Side-chain changes in a minibinder modelled against a Streptomyces CN hydrolase domain-containing protein

The starting design was a 67-residue minibinder that laid two of its strands alongside strands of a CN hydrolase domain-containing protein from an unclassified Streptomyces. All structures and binding effects described here were computed, not measured.

Target sequence: MSTITGSFITVGVLNRYECEFPPLHQYLAEHGAQIVLGPTAADGHFRLADGTMSRVPYQDATRHIIPAMASVWRLFVAYANRRGWEQVPAGAWQYQGNSGIWGPDGEPRVVATAEDRHQGCLLIADCLPVAIPPFSPEGHHLTDNRLALNPVLRPAR

Starting binder sequence: MEDRFRILVYSADSYKEFTKILKEIAEEDEDYSYIAVKPRDDDDDDDDDDDFALLLVKKDGLKVIIL

In silico complex, binder last:
């Protein structure tokens, strides 16, 4: 077997809400993605005209979901969320602005600060791929998760 | 060698501002291969206030998977 030495980096893209679904990250990782880009516009709060705040249904994916996807699937994940307020007749939407970059260890490389969420920001991470093989027998995290999935959905052996 | 890569996430007030940043990055290092993405938005017809995820790679190229 010959070894091909290349510098290609496989990038997956998940749009908005898709970033919150573990099976989509798994699909990308199983197809060789090393990095997932997640451009999104997830709101967090709605302020009514009378000043009353209400919670919109979207939760902060960066507290649990995004770090877990990076860790479980050995991905760099770049999550870019819209920021600021959007005025509508019934009140105003506040976007979360919770952008960040997570590494395959699940740890943030950089995340938006509270000030970044208001003023805009450029987040930069210089990344060194830790020796995380693409799908291989030594990549037990990916293998273990496949074996733990619903047996009805696994391919026949 | 080809091990390093740089990930950028840019939150901008407008697409025009984002475009300026891209030009500055491209002028600084012409060896970069990159991809820029933005969320699809049903509410407006432009690119204001959206964050972008941008991957810069110094060498060969990118293989992209989109669902």
């Amino acid at each position: 077997m010959s070894t091909i030495t290349g510098s290609f980096i496989t990038v997956g893209v998940l749009n908005r809400y898709e970033c919150e679904f573990p099976p989509l990250h798994q699909y990308l990782a199983e197809h060789g993605a090393q990095i997932v880009l997640g451009p999104t516009a997830a709101d967090g709060h709605f302020r009514l005209a009378d000043g009353t705040m209400s919670r919109v249904p979207y939760q902060d994916a960066t507290r649990h979901i995004i770090p877990a996807m990076a860790s479980v699937w050995r991905l760099f994940v770049a999550y870019a969320n819209r920021r600021g307020w959007e005025q509508v007749p019934a009140g105003a939407w506040q976007y979360q602005g919770n952008s960040g970059i997570w590494g395959p260890d699940g740890e943030p490389r950089v995340v938006a600060t509270a000030e970044d969420r208001h003023q805009g920001c450029l987040l930069i991470a210089d990344c060194l791929p830790v020796a995380i093989p693409p799908f291989s027998p030594e990549g037990h995290h990916l293998t273990d998760n496949r074996l733990a999935l619903n047996p009805v959905l696994r391919p026949a052996r | 060698m080809e091990d390093r890569f740089r990930i950028l996430v840019y939150s901008a007030d407008s697409y025009k501002e984002f475009t300026k940043i891209l030009k500055e990055i491209a002028e600084e290092d012409e060896d970069y291969s990159y991809i820029a993405v933005k969320p699809r938005d049903d509410d407006d017809d432009d690119d204001d206030d959206d964050d972008f995820a941008l991957l810069l790679v110094k060498k060969d190229g990118l293989k992209v998977i989109i669902l």

The binder's first strand paired, through backbone hydrogen bonds from F5, I7, V9 and S11, with target C127, A125, L123 and C121. Its fourth strand paired with target I9, V11 and V13 through K63 and I65. Between them, binder V37, A53, L55 and V57 rested on nonpolar target side chains, while the terminal L67 reached a target helix. Each design was made from the running best and compared with it.

The first design carried Y10M, replacing a first-strand tyrosine that lay against target C121 and L122. In this model, the change appeared to leave the binder better at binding the target, and it was carried forward. Methionine kept only the L122 contact, which binder L8 lost. A flexible side chain may have fitted more easily than a ring, but the contacts did not explain the gain.

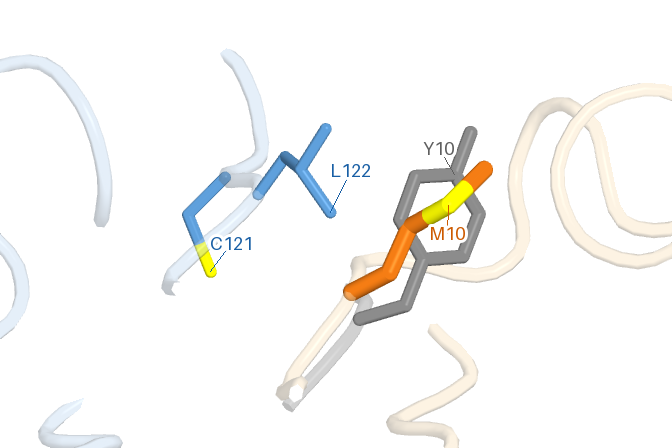
Y10M beside target C121 and L122, with the old side chain in gray, the new one in orange and target residues in blue. Here and below, any dashes link polar atoms that lie close in one sampled model; only those that persist from model to model count as bonds in the text.

The next design made I7E, at a first-strand isoleucine that touched target F76, I101 and C127 and paired with A125. Introducing glutamate was predicted to lower binding sharply, and it was discarded. The model could no longer place the binder reliably, probably because a carboxylate among these nonpolar side chains would lose its water without gaining a charged partner.

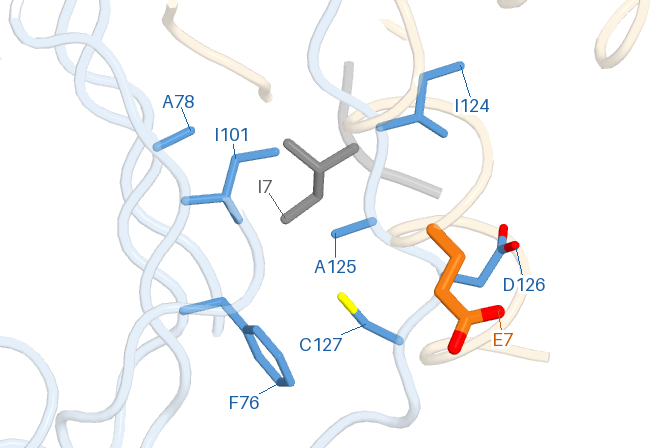
I7E among target F76, I101, A125 and C127.

V37F and K63R were then combined. Binder V37 sat against target V13, L37 and P39, and K63 touched target T10 while pairing with I9 and V11. Predicted engagement of the target waned, and neither change was kept. The binding arrangement became uncertain. Phenylalanine may have crowded a site sized for valine, although arginine could also have contributed.

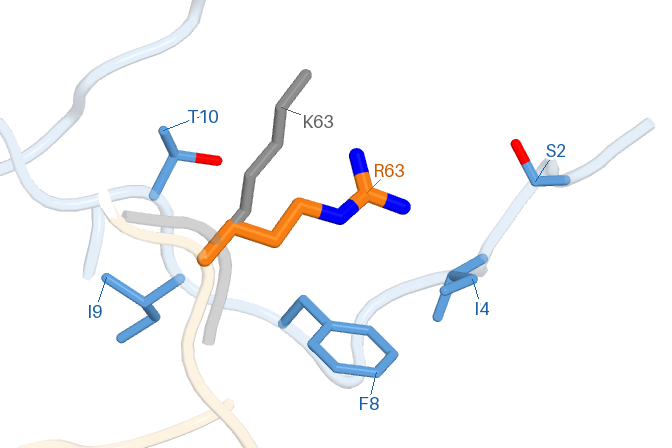
K63R near target F8, I9 and T10.

Another design combined F5H, L8N, M10Q and D50Q. Binder F5 was surrounded by target I9, I35, F76, C127, L128 and P129. Binder L8 and M10 touched target I124 and L122, respectively, and D50 formed a salt bridge with target R82. Compared with the running best, the set was predicted to reduce affinity greatly and was dropped. No dependable complex emerged. Making three first-strand side chains more polar plausibly spoiled their hydrophobic packing, but no single change could be blamed.

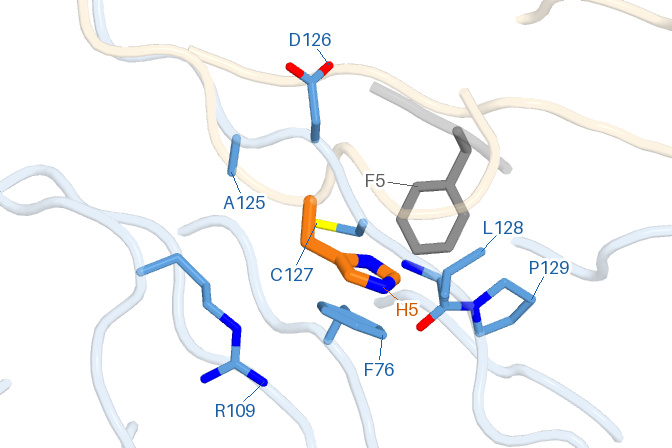
F5H beside target F76, C127, L128 and P129.

K63L and L67H altered the lysine beside target T10 and the terminal leucine, which contacted target L14, L24, Y27 and L28. The variant was classed as strongly affinity-lowering in the prediction and was not retained. With its placement unresolved, the cause remained open: histidine may have suited the nonpolar patch poorly, or leucine may have disturbed the fourth strand.

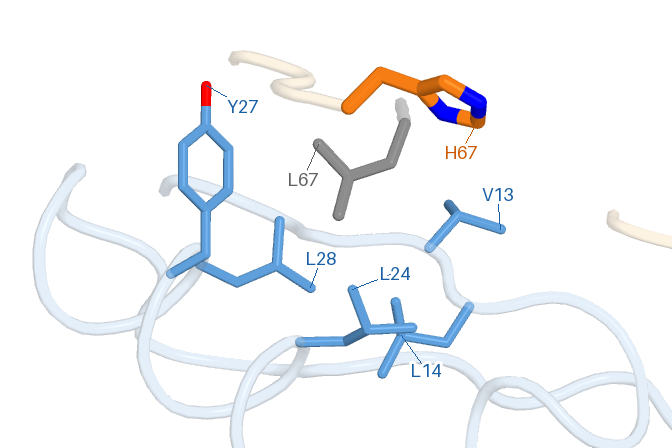
L67H beside target L14, L24, Y27 and L28.

K63M alone replaced the same lysine, whose backbone paired with target I9 and V11. In this model, it appeared to leave the binder worse at binding, so lysine stayed. Methionine only grazed target I9, binder G61 and I65 lost backbone bonds to target I9 and V13, and I65 left target L28. The strand pairing seemed to depend on this side chain, although charge alone might not explain why, since the design containing arginine had also fared worse.

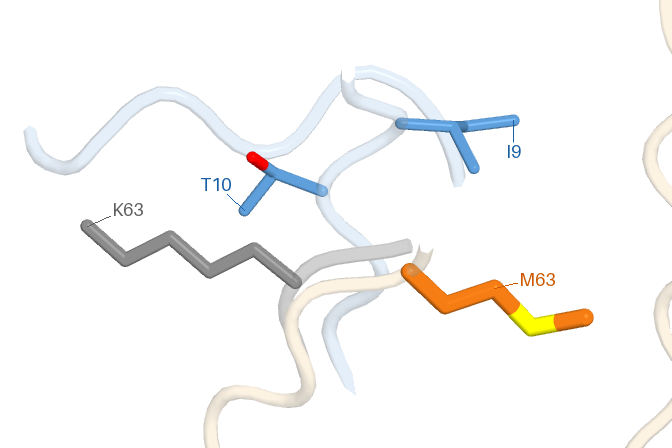
K63M next to target I9 and T10.

L55Y changed a third-strand leucine that, in the running best, rested on target L37. Introducing tyrosine was predicted to lower binding severely, and it was rejected. No convincing fit was found. The rigid ring and its hydroxyl were probably hard to accommodate in a nonpolar space between the two proteins.

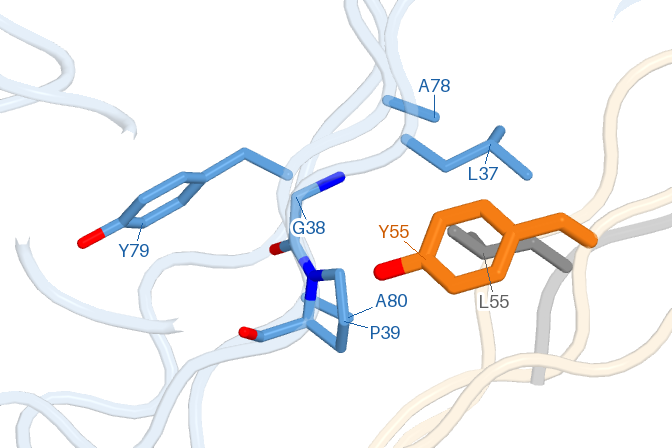
L55Y near target L37, P39, A78 and A80.

D50A and F52I came next. Binder D50, in an acidic loop, paired with target R82, whereas F52, in the third strand, had no consistent target contact. Modelled engagement intensified, and both changes joined the running best. Binder A50 brushed target R82 and I52 brushed target A80. Binder D49 took over the salt bridge, and D60 gained a hydrogen bond to the backbone of target S7. The loop's spare aspartates apparently made D50 dispensable, although the benefit could not be assigned to either change.

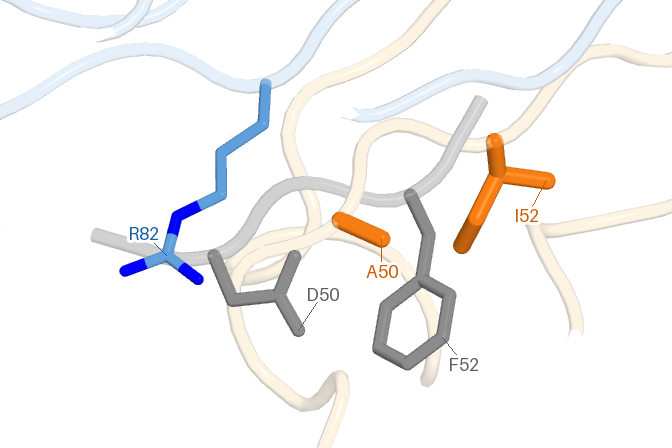
D50A and F52I, shown with target R82.

D3G and G61K altered two loops, where binder D3 lightly touched target P129 and G61 made backbone bonds with target S7 and I9. Compared with the running best, the pair was predicted to preserve affinity and was not adopted. Glycine still skimmed P129, and K61 kept the I9 bond and reached target F8. The bond to S7 disappeared, as did the contacts of binder F5 with target I9 and of binder K59 with S7 and I9. Gains and losses may have balanced.

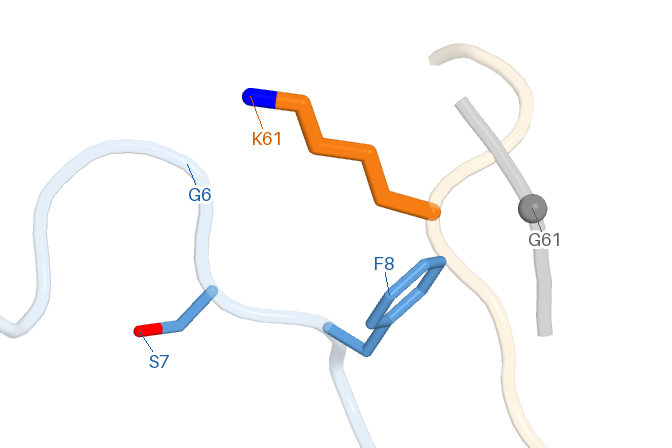
G61K beside target G6, S7 and F8.

K59R and L62I followed. The binder's loop residue K59 lay against target S7 and I9, and fourth-strand L62 made slight contact with target F8 and I9. This variant was classed as affinity-enhancing by the model and became the running best. Binder R59 only grazed S7, but I62 settled against target V11, and binder R40 gained a backbone hydrogen bond to target R16. Isoleucine favors strands and may have steadied this one, though it was not tested alone.

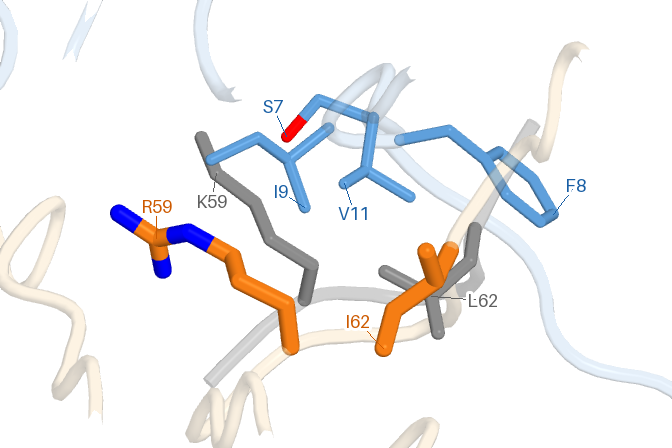
K59R and L62I near target S7, F8, I9 and V11.

L8I, D13T, L54V and I66R were introduced together. Binder L8 touched target I124, D13 had no stable partner, L54 brushed target L37, and I66 lay on target V13. In this model, the set appeared to leave the binder better at binding, and all four were carried forward. The new residues repeated the old contacts, while binder M10, R40 and L67 lost contacts with target L122, R16 and L28, respectively. The contacts therefore offered no explanation, although the strand preference of isoleucine and valine may have helped.

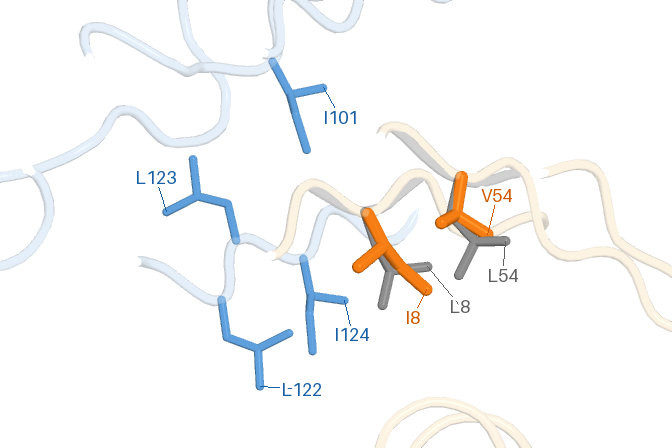
L8I and L54V, shown with target I101, L122, L123 and I124.

The following design combined F5I, S11T, A53V and R66V. Binder F5 occupied its broad site around target F76, S11 touched target G120 and hydrogen-bonded to the C121 backbone, A53 met target L37, and R66 met target V13. Introducing these changes was predicted to lower binding markedly, and they were discarded. Binder I5 retained only target I9 and C127. Binder T11 left G120 and gained a hydrogen bond to target R83, V53 additionally reached target A78, and V66 stayed on V13. Binder V64 lost target V11. Lost packing at position 5 or crowding at 11 or 53 could have been responsible.

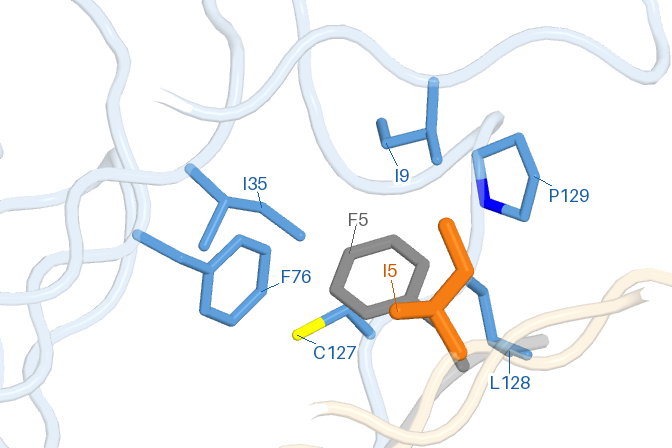
F5I among target I9, I35, F76, C127, L128 and P129.

F5I, in that same site, was next paired with R40D, in a binder loop whose backbone hydrogen-bonded to target N15. Predicted engagement persisted essentially unchanged, and the running best stood. Binder I5 again touched only target I9 and C127, and D40 kept the N15 bond. Phenylalanine's extra contacts thus seemed expendable, suggesting that the preceding loss involved the other changes.

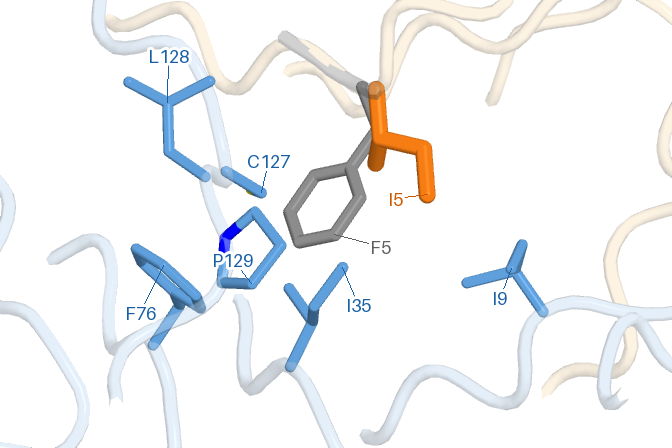
F5I, shown with target I9, F76, C127 and P129.

I8Y was also combined with R40D, altering the binder residues that contacted target I124 and N15, respectively. Compared with the running best, the pair was predicted to preserve affinity and was not taken up. Binder Y8 spanned target L122 and I124, and D40 made backbone bonds to N15 and R16. However, binder helix residues I21 and I25 lost L122 and I124, so the ring may simply have replaced packing that the helix had supplied.

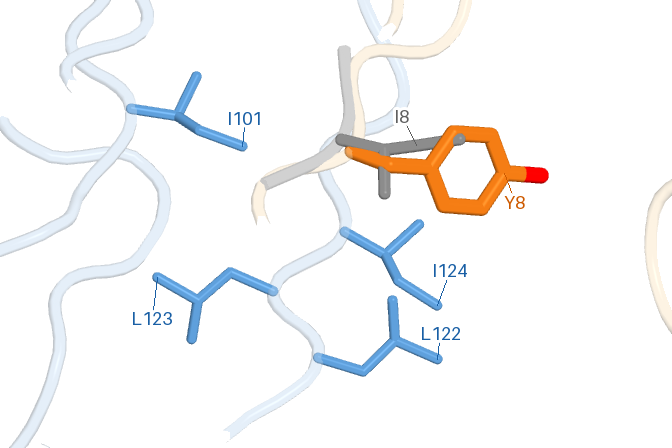
I8Y beside target L122, L123 and I124.

D60Q and R66V changed two binder loop residues, the first grazing target S7 and the second lying on target V13. The variant was classed as affinity-preserving in the prediction, leaving the running best in place. Binder Q60 hydrogen-bonded to S7 and touched target I9, whereas V66 made no steady contact. Both positions seemed permissive, unless their effects cancelled.

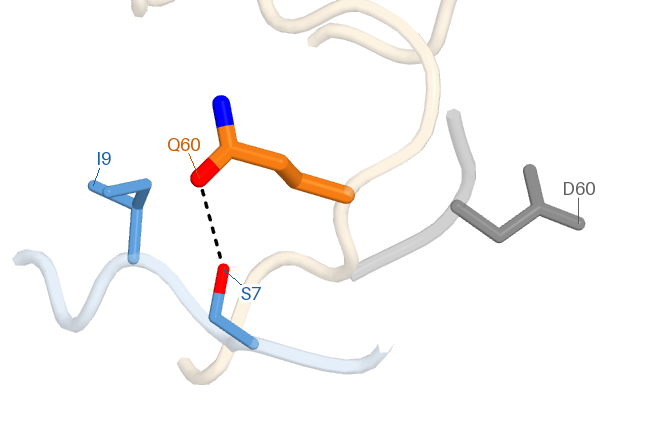
D60Q next to target S7 and I9.

S11V and L67K replaced the serine bonded to the backbone of target C121 and the leucine against target L14, L24 and Y27. In this model, the pair appeared to leave the binder far worse at binding and was rejected. Binder V11 kept its backbone pairing and touched C121 and L123, but lacked the hydroxyl's hydrogen bond. Binder K67 lost L14 and brought a charge to a nonpolar patch. Either could have been costly. Threonine at position 11 had kept the hydrogen bond in another poorly performing design, so branching there may also have mattered.

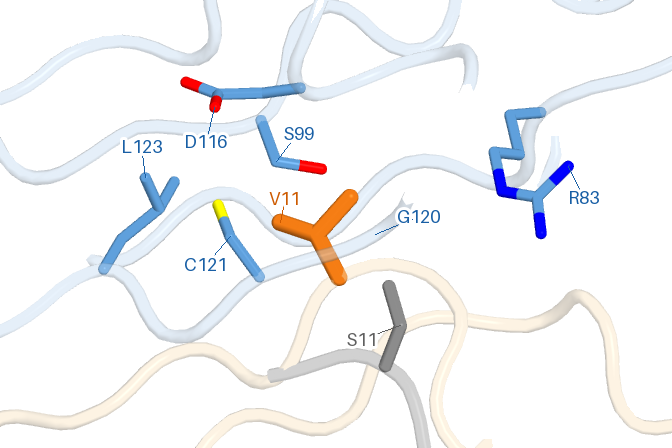
S11V near target R83, G120, C121 and L123.

R40D was then tested alone, at the loop position bonded to target N15. Introducing it was predicted to leave binding intact, and it was not adopted. Aspartate kept the hydrogen bond and also rested against N15. Charge reversal probably mattered little because the bond came from the binder's backbone.

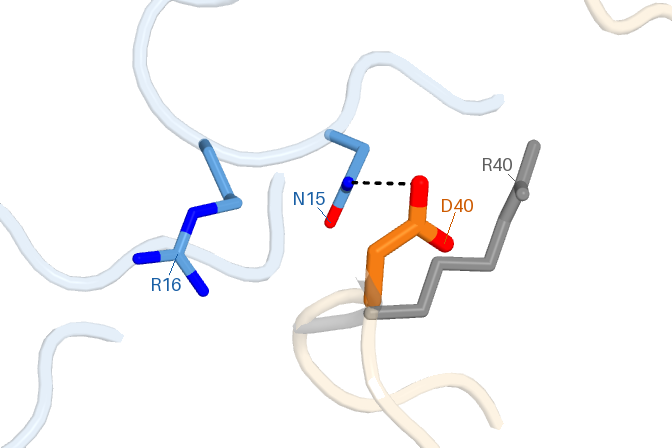
R40D beside target N15 and R16.

L67V shortened the terminal side chain that lay against target L14, L24 and Y27. Modelled engagement persisted at about the same level, and leucine was retained. Valine kept these contacts and added target L28. Together with the designs containing histidine and lysine here, this suggested that nonpolar character mattered more than exact size.

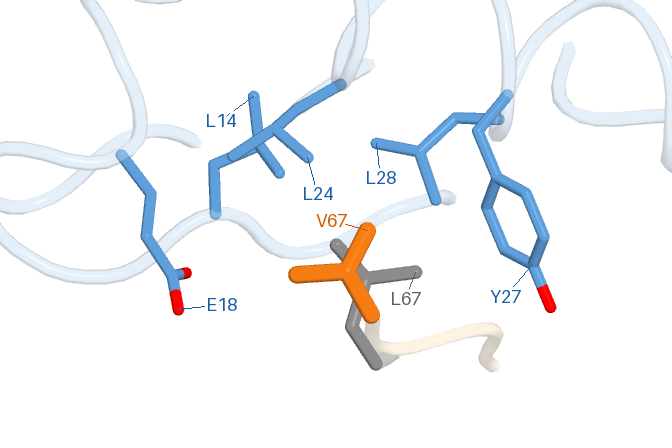
L67V among target L14, L24, Y27 and L28.

A53G removed the third-strand methyl group that touched target L37. Compared with the running best, it was predicted to reduce affinity and was discarded. Glycine made no lasting target contact, and it probably left a gap and loosened the strand.

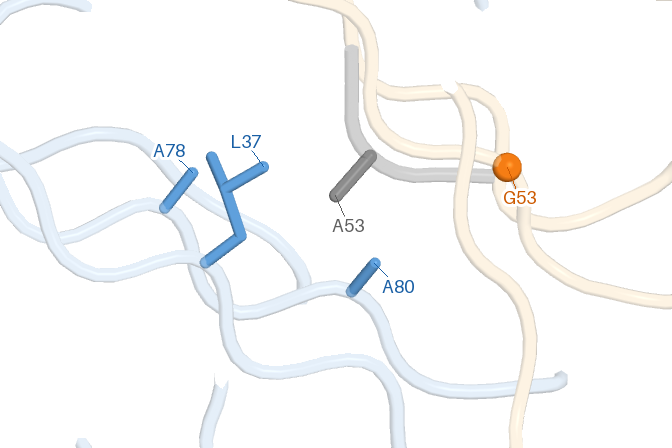
A53G near target L37, A78 and A80.

The best design overall carried L8I, Y10M, D13T, D50A, F52I, L54V, K59R, L62I and I66R. It was predicted to bind far better than the starting design, with a confidently modelled interface.

Final binder sequence: MEDRFRIIVMSATSYKEFTKILKEIAEEDEDYSYIAVKPRDDDDDDDDDADIAVLLVKRDGIKVIRL

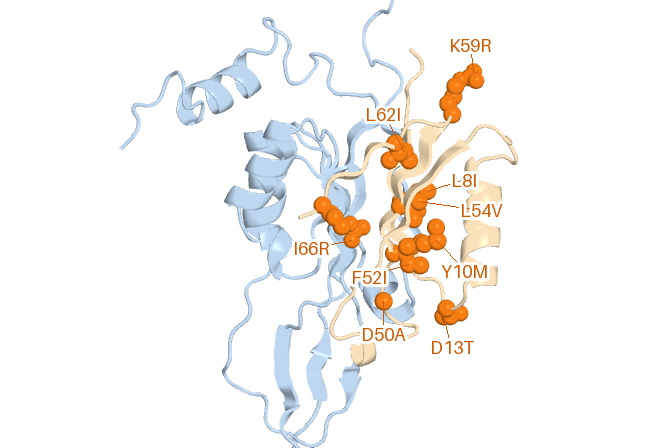
The final complex, with the target in pale blue, the binder in pale orange and side chains that differ from the start as orange spheres.

Overall, the predictions favored a binder that paired with both target strands, C121 to C127 and I9 to V13, and filled the surface between them with well-fitting nonpolar side chains. They favored isoleucine over a charged residue at binder position 7, leucine over tyrosine at 55, alanine over glycine at 53, and lysine over methionine at 63. Methionine was preferred to tyrosine at 10. Phenylalanine or isoleucine served at 5, and leucine or valine at 67.

Evidence from combined changes, and therefore less certain, favored keeping serine at 11 and valine at 37, and avoiding polar replacements at 5, 8, 10 and 67 or a larger residue at 53. Acidic loop residues remained available to pair with target R82, and loop positions 3, 40, 60, 61 and 66 appeared tolerant. Additional contacts did not by themselves improve predicted binding.